Student: A leucine on a helix of the target, a GTP-binding protein from Rhodocyclales, sits ringed by the side chains of a nanobody binder.

The target sequence is: MFPEYRDLISELKTTDRYFQTLFDKHNTLDQRIKNMESRLEPGTPDEIEVLKKKKLSIKDELYALLQKISLSRAKL

The starting nanobody is: QLQLVESGGGLVQAGGSLRLSCTASGSAGGMGWFRQGPGKEREFVAYISWNGGQTYYADSVKGRFTISRDNAKNTLYLQMNSLKSEDTAVYYCAANLPKSPQKDVWGKGTRVTVSS

In silico complex, binder last:
Amino acid sequence: MFPEYRDLISELKTTDRYFQTLFDKHNTLDQRIKNMESRLEPGTPDEIEVLKKKKLSIKDELYALLQKISLSRAKL
Amino acid sequence: QLQLVESGGGLVQAGGSLRLSCTASGSAGGMGWFRQGPGKEREFVAYISWNGGQTYYADSVKGRFTISRDNAKNTLYLQMNSLKSEDTAVYYCAANLPKSPQKDVWGKGTRVTVSS
């Protein structure tokens, strides 16, 4: 996810609590969706779609946060 | 080459309002406002994602400042209400490049002075 930010992601996972929380939520939702689609966990198609929308929203927020932090660190 | 030009700075009384604009010469990625007060380090003010779906504010401006953008006009706005003397600064527009998101562009800044 976001290969252009690989190094920044690695840093923030251990140094930024808010980023870590969002990143963990994304991964938890991703795994739960996979479990429901493979029927390891029960779930209706509508429930799966709700989770996919939440996961996409978190991905969008992670991207915006990475871009904001990159700007904040720019040298003038 | 993307260029950013700020406008709307000036002198305003405490408690007043001011709207800053930043016009980009082309499409920009995410955009934000930063400021540097006298004798201080540059600080983050507000940021908005390319599609407007995410906004972030410094704690010192939450509830008083509103960031928005009009992508049809390539223009970023900062509505500043309930201005305080500590808001006195040079305000800079900044943007992520849409195809090079780790690279950024900065404007030259616009001065805002809040008098008591």

Numbering runs sequentially along each chain, with no antibody scheme. How are the mutants judged?

Tutor: Each effect rests on a modelled interface, so structures and outcomes alike are computed, not measured. Every mutant is compared with the reference, the best design so far. Your leucine is target L71.

Student: Binder A94 and N96 both touch it, and N96 also lies against target Q67 and hydrogen-bonds to its backbone. Predict the consequence of A94Y with N96I for target engagement.

Tutor: Probably far weaker engagement. No reliable binding arrangement emerges. Tyrosine may crowd L71, and isoleucine cannot make the side-chain hydrogen bond, but this pair does not separate those effects.

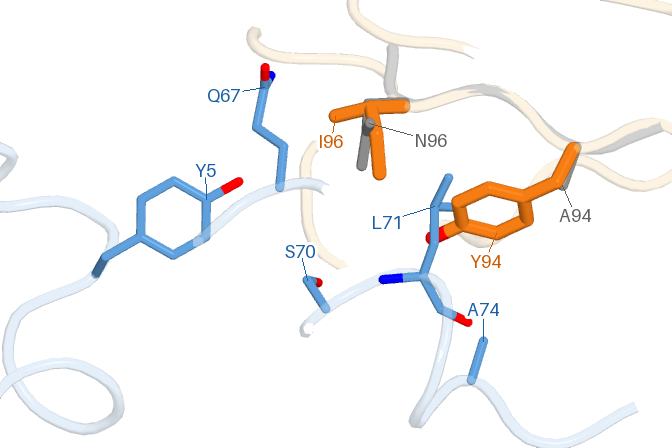
A94Y and N96I are laid onto the reference pose near target Q67 and L71, with old side chains gray, new ones orange and target residues blue. Only one of the repeated predictions is pictured each time, with dashes for its possible hydrogen bonds; the discussion ignores those that don't recur across predictions.

Student: Binder A95 only grazes target L71. True or false: A95H strengthens binding.

Tutor: False; predicted binding gets much weaker, and the nanobody's placement becomes uncertain. So faint a contact does not explain that, though histidine may be too bulky for the base of CDR3.

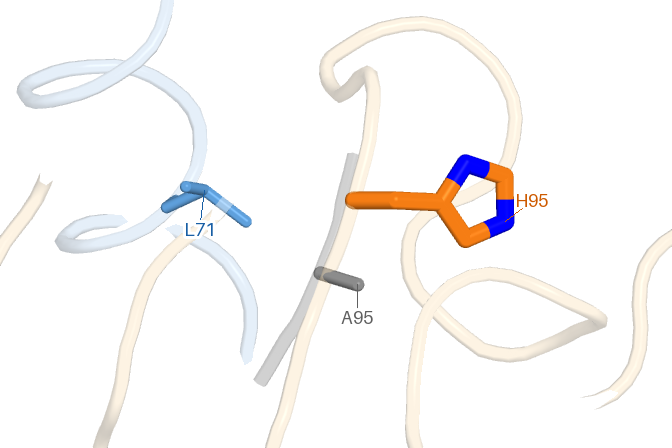
A95H is shown beside target L71.

Student: Binder Y56 rests on target A64, L65 and K68 and hydrogen-bonds to the backbone of E61. Does binding go down after Y56T?

Tutor: Yes, it is predicted to fall steeply, with no dependable pose. Threonine is probably too short to cover that stretch of helix.

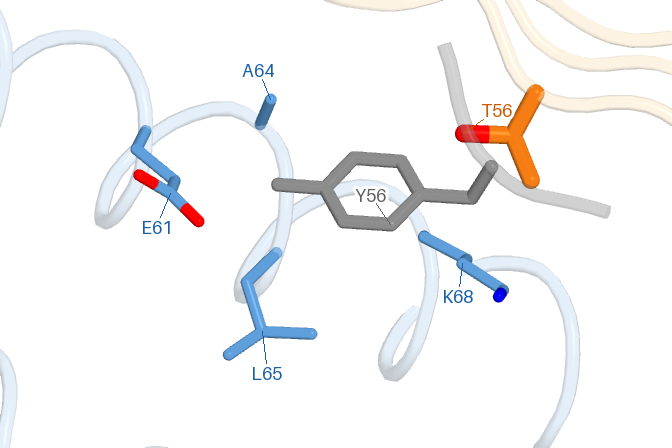
Y56T is shown with target E61, A64, L65 and K68.

Student: Binder D104 leans on target L71. Can D104L be regarded as beneficial for engagement?

Tutor: No, it is computed to be highly detrimental, leaving no convincing complex. Pairing two leucines sounds attractive, but the aspartate may help shape CDR3, which its target contact would not reveal.

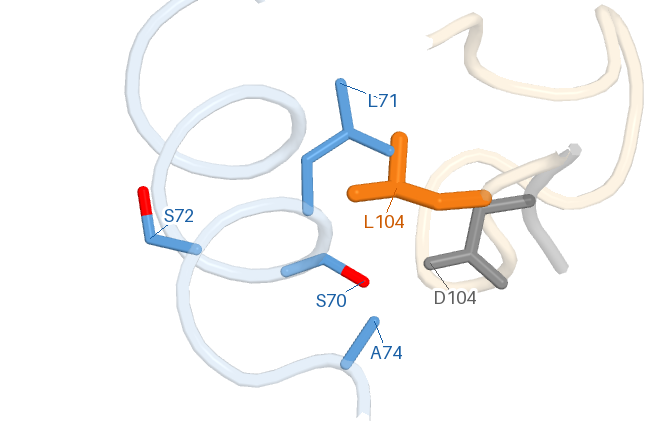
D104L is laid onto the reference pose near target S70, L71, S72 and A74.

Student: Back to binder Y56, with its helix packing and its bond to target E61. Should Y56F go into the affinity-maturation round?

Tutor: Yes; it is predicted to boost binding, and this mutant becomes the reference. Phenylalanine loses the hydrogen bond but still covers target A64, L65 and K68, suggesting that the ring is what matters.

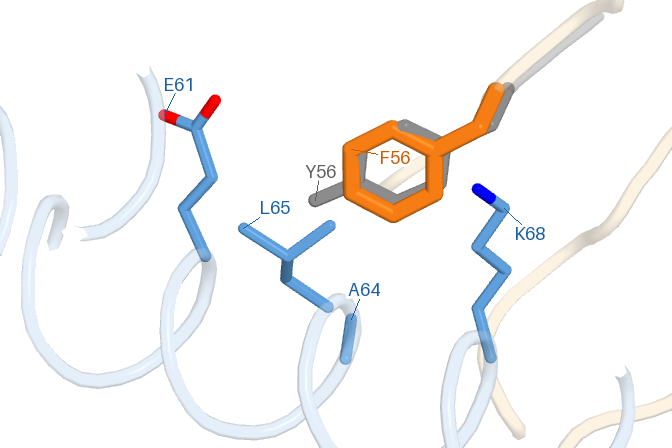
Y56F is shown against target E61, A64, L65 and K68.

Student: Predict the consequence of F56L, which replaces that ring over target A64, L65 and K68.

Tutor: Probably much weaker engagement, as the nanobody finds no clear seat. Hydrophobicity alone seems insufficient, since leucine lacks the broad, flat face of an aromatic ring.

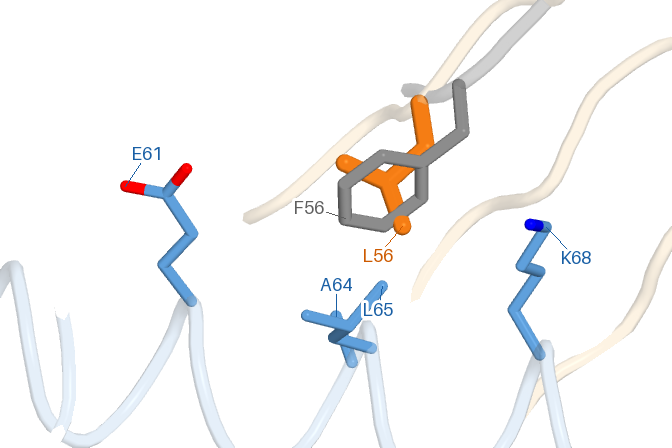
F56L appears with target E61, A64, L65 and K68.

Student: Binder G30, in CDR1, just brushes target Q67. True or false: G30L strengthens binding.

Tutor: False; modelled binding is far weaker, and no trustworthy pose remains. There may be little room here, or the loop may need backbone angles that glycine adopts most easily.

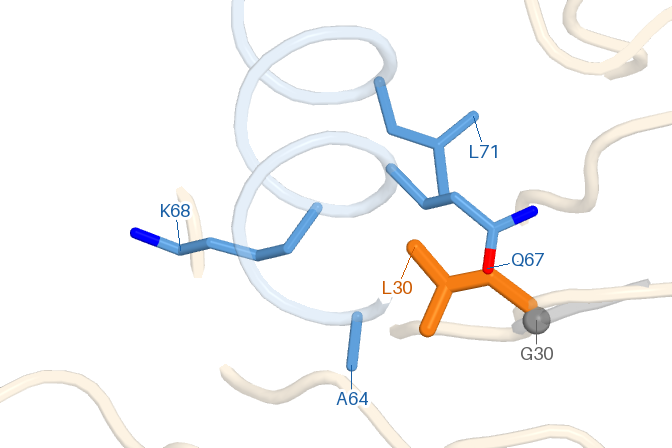
G30L is laid onto the reference pose near target A64, Q67, K68 and L71.

Student: Binder Y47 presses against target A64, Q67, K68 and L71 and hydrogen-bonds to Q67. Does binding drop after Y47H?

Tutor: Yes, a sharp drop is expected, with the docking left unresolved. Histidine's smaller, more polar ring probably cannot span these helical turns as tyrosine does.

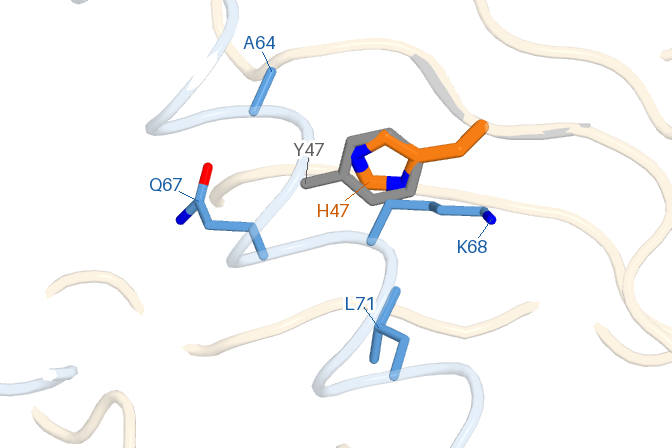
Y47H is laid onto the reference pose beside target A64, Q67, K68 and L71.

Student: Binder G29 has no lasting contact with the target. Can G29N be regarded as beneficial?

Tutor: Yes, it is predicted to be beneficial, and it joins Y56F in the reference. The asparagine hydrogen-bonds to target Q67, and so does the backbone of binder G30. Glutamine's amide can both donate and accept hydrogen bonds, so it plausibly anchors this loop.

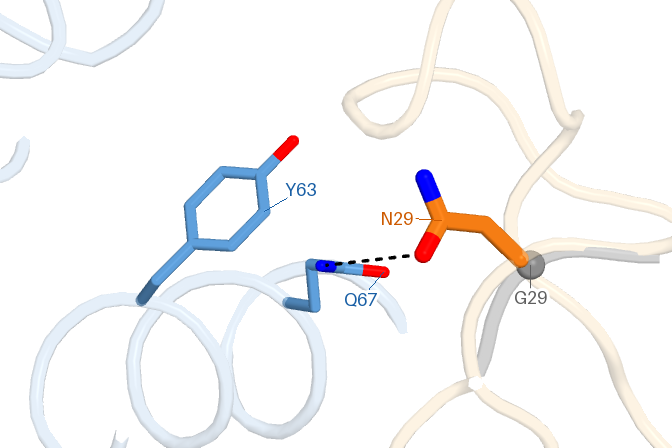
G29N is shown with target Y63 and Q67.

Student: Binder Q102, in CDR3, touches target Y5 and makes backbone hydrogen bonds to Y5 and S70. Should Q102T go into affinity maturation?

Tutor: Optional; predicted binding seems unaffected, so the reference keeps glutamine. Threonine lies against target E4 and Y5 without those bonds, and that packing may offset their loss.

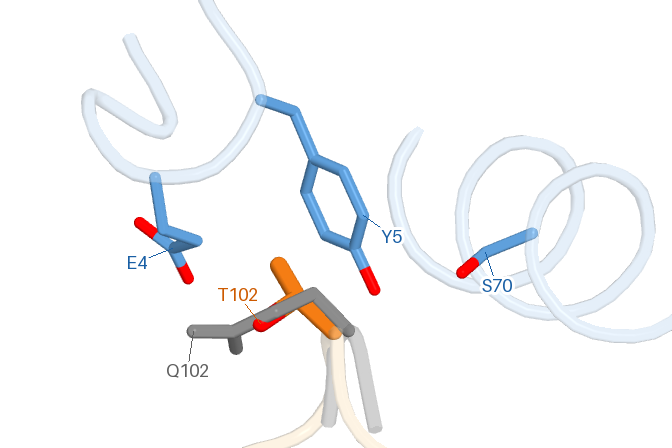
Q102T is shown with target E4, Y5 and S70.

Student: Binder P101 nestles against target Y63 and Q67, and its backbone hydrogen-bonds to Y5. Predict the consequence of P101W.

Tutor: Probably weaker engagement. Tryptophan holds no consistent target contact. Binder S100 and D104 gain packing on target E4 and L71, respectively, but binder G30 and Q102 lose their bonds to target Q67 and Y5, and binder Y47 leaves target A64. Proline's compact, rigid ring likely keeps the loop seated.

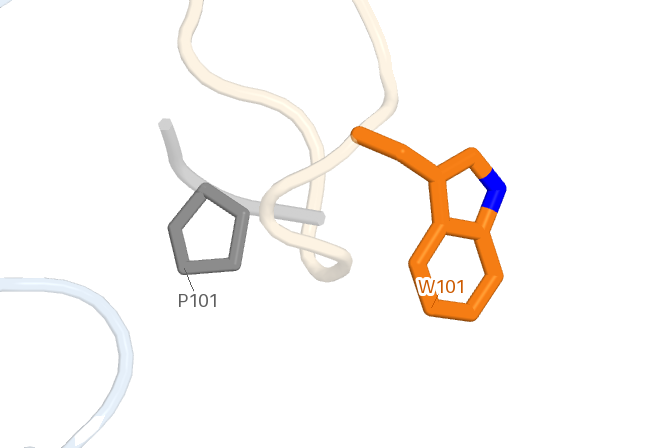
P101W is shown with the old binder laid onto the new pose and no target residue near enough to draw.

Student: Binder N96 touches target Q67 and L71 and bonds to the Q67 backbone, while binder Q102 bonds to target Y5 and S70. True or false: N96L with Q102T strengthens binding.

Tutor: False; computed binding gets far weaker, without a credible pose. Because Q102T alone changes little, N96L is the likely cause. Leucine is close to asparagine in size but lacks its hydrogen-bonding amide.

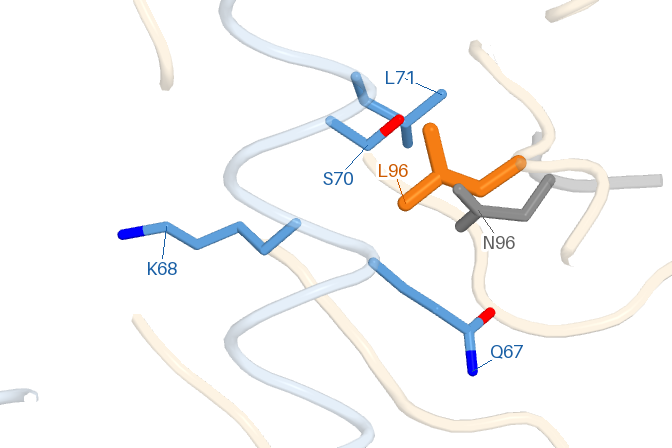
N96L is laid onto the reference pose near target Q67, K68, S70 and L71.

Student: Binder Y47 still spans the target helix from A64 to L71 and bonds to Q67. Does binding go down with Y47L?

Tutor: Yes, it goes far down in the prediction, and no definite arrangement appears. Since neither histidine nor leucine substitutes, the site probably needs tyrosine's large ring, its hydroxyl, or both.

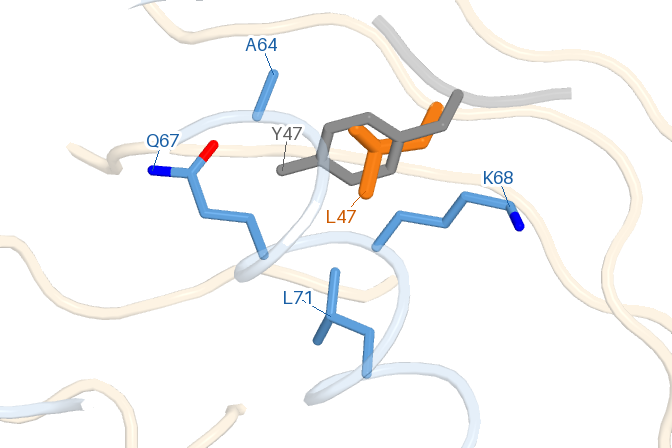
Y47L is shown with target A64, Q67, K68 and L71.

Student: N96G removes the binder side chain that meets target L71 and bonds to the Q67 backbone. Is it beneficial for engagement?

Tutor: No, it is expected to be severely detrimental, with no settled complex. Glycine cannot crowd anything, so the missing amide is the simplest explanation shared with isoleucine and leucine. Added flexibility may also contribute.

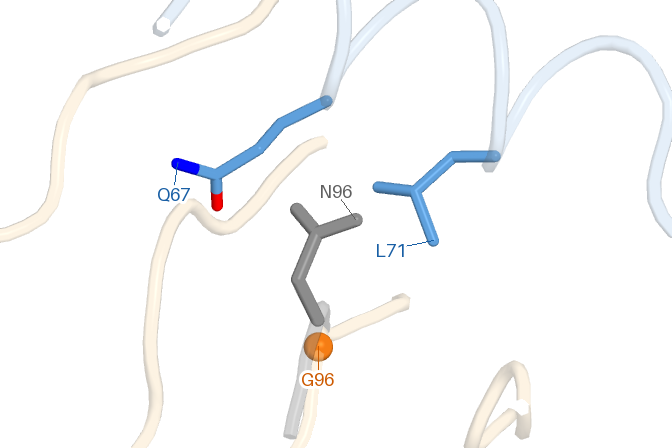
N96G is laid onto the reference pose beside target Q67 and L71.

Student: The backbone of binder G30 now bonds to target Q67. Should G30K go into affinity maturation?

Tutor: No; it seems to undermine predicted binding. The nanobody adopts a different pose, with lysine hydrogen-bonding to target Y5 and touching L76. As with leucine, the original fit apparently has trouble accommodating a large side chain.

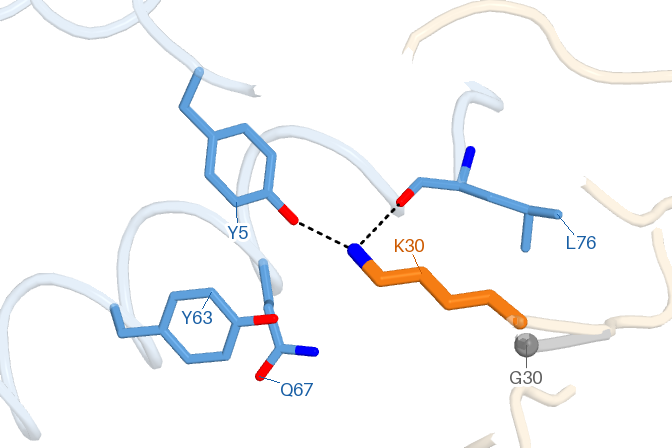
G30K is shown with the old binder laid onto the new pose, near target Y5, Y63, Q67 and L76.

Student: Binder Q54, in CDR2, contacts target D60, E61 and A64, while binder F56 covers target E61, A64, L65 and K68. Predict the consequence of Q54S with F56W.

Tutor: Probably stronger engagement, and both mutations enter the reference. Serine hydrogen-bonds to target E61, and tryptophan covers the same residues as phenylalanine. Target L71 gains binder D104 and W106 as neighbors but loses N96, and binder Y47 parts from target A64. The broader ring and the new bond could each help, but neither can be credited alone.

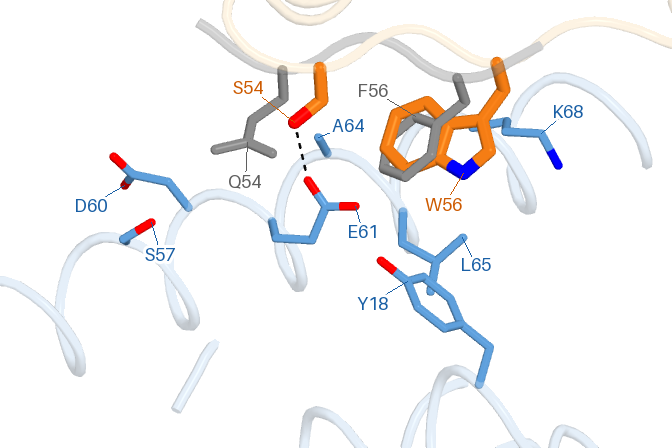
Q54S and F56W are shown with target residues including D60, E61, A64, L65 and K68.

Student: Which design ranks best overall?

Tutor: That one, which carries G29N, Q54S and Y56W relative to the start. Its predicted binding is far better than the starting design's, and its interface is modelled with confidence.

Its sequence is: QLQLVESGGGLVQAGGSLRLSCTASGSANGMGWFRQGPGKEREFVAYISWNGGSTWYADSVKGRFTISRDNAKNTLYLQMNSLKSEDTAVYYCAANLPKSPQKDVWGKGTRVTVSS

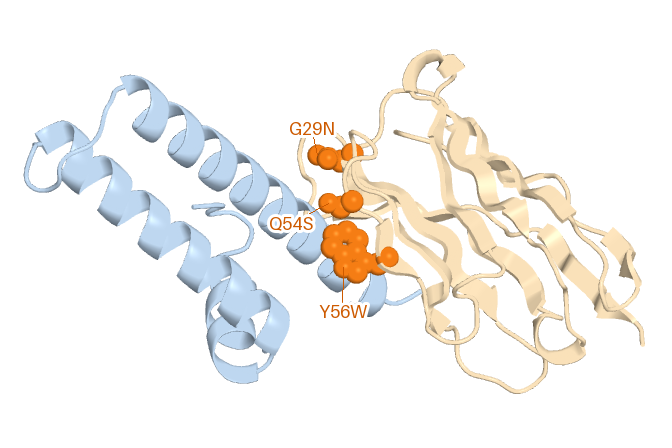
The whole final complex shows the target in pale blue and the binder in pale orange, with side chains that differ from the start as orange spheres.

Student: What does this target want from a binder?

Tutor: The predictions favor aromatic cover along the target helix from E61 to L71, with tyrosine at binder position 47 and, at 56, phenylalanine or, better, tryptophan paired with serine at 54. Around target Q67 they favor hydrogen bonds from binder N29, N96 and the G30 backbone, with P101 packed alongside. Binder position 102 accepts glutamine or threonine.

They disfavor bulk at binder positions 30, 95 and 101, smaller side chains at 47 and 56, and loss of the amide at 96. Tyrosine at 94 is suspect, though it appears only in a pair. Even beside target L71, binder D104 fares far better than leucine, so a hydrophobic neighbor is not reason enough to remove a polar side chain.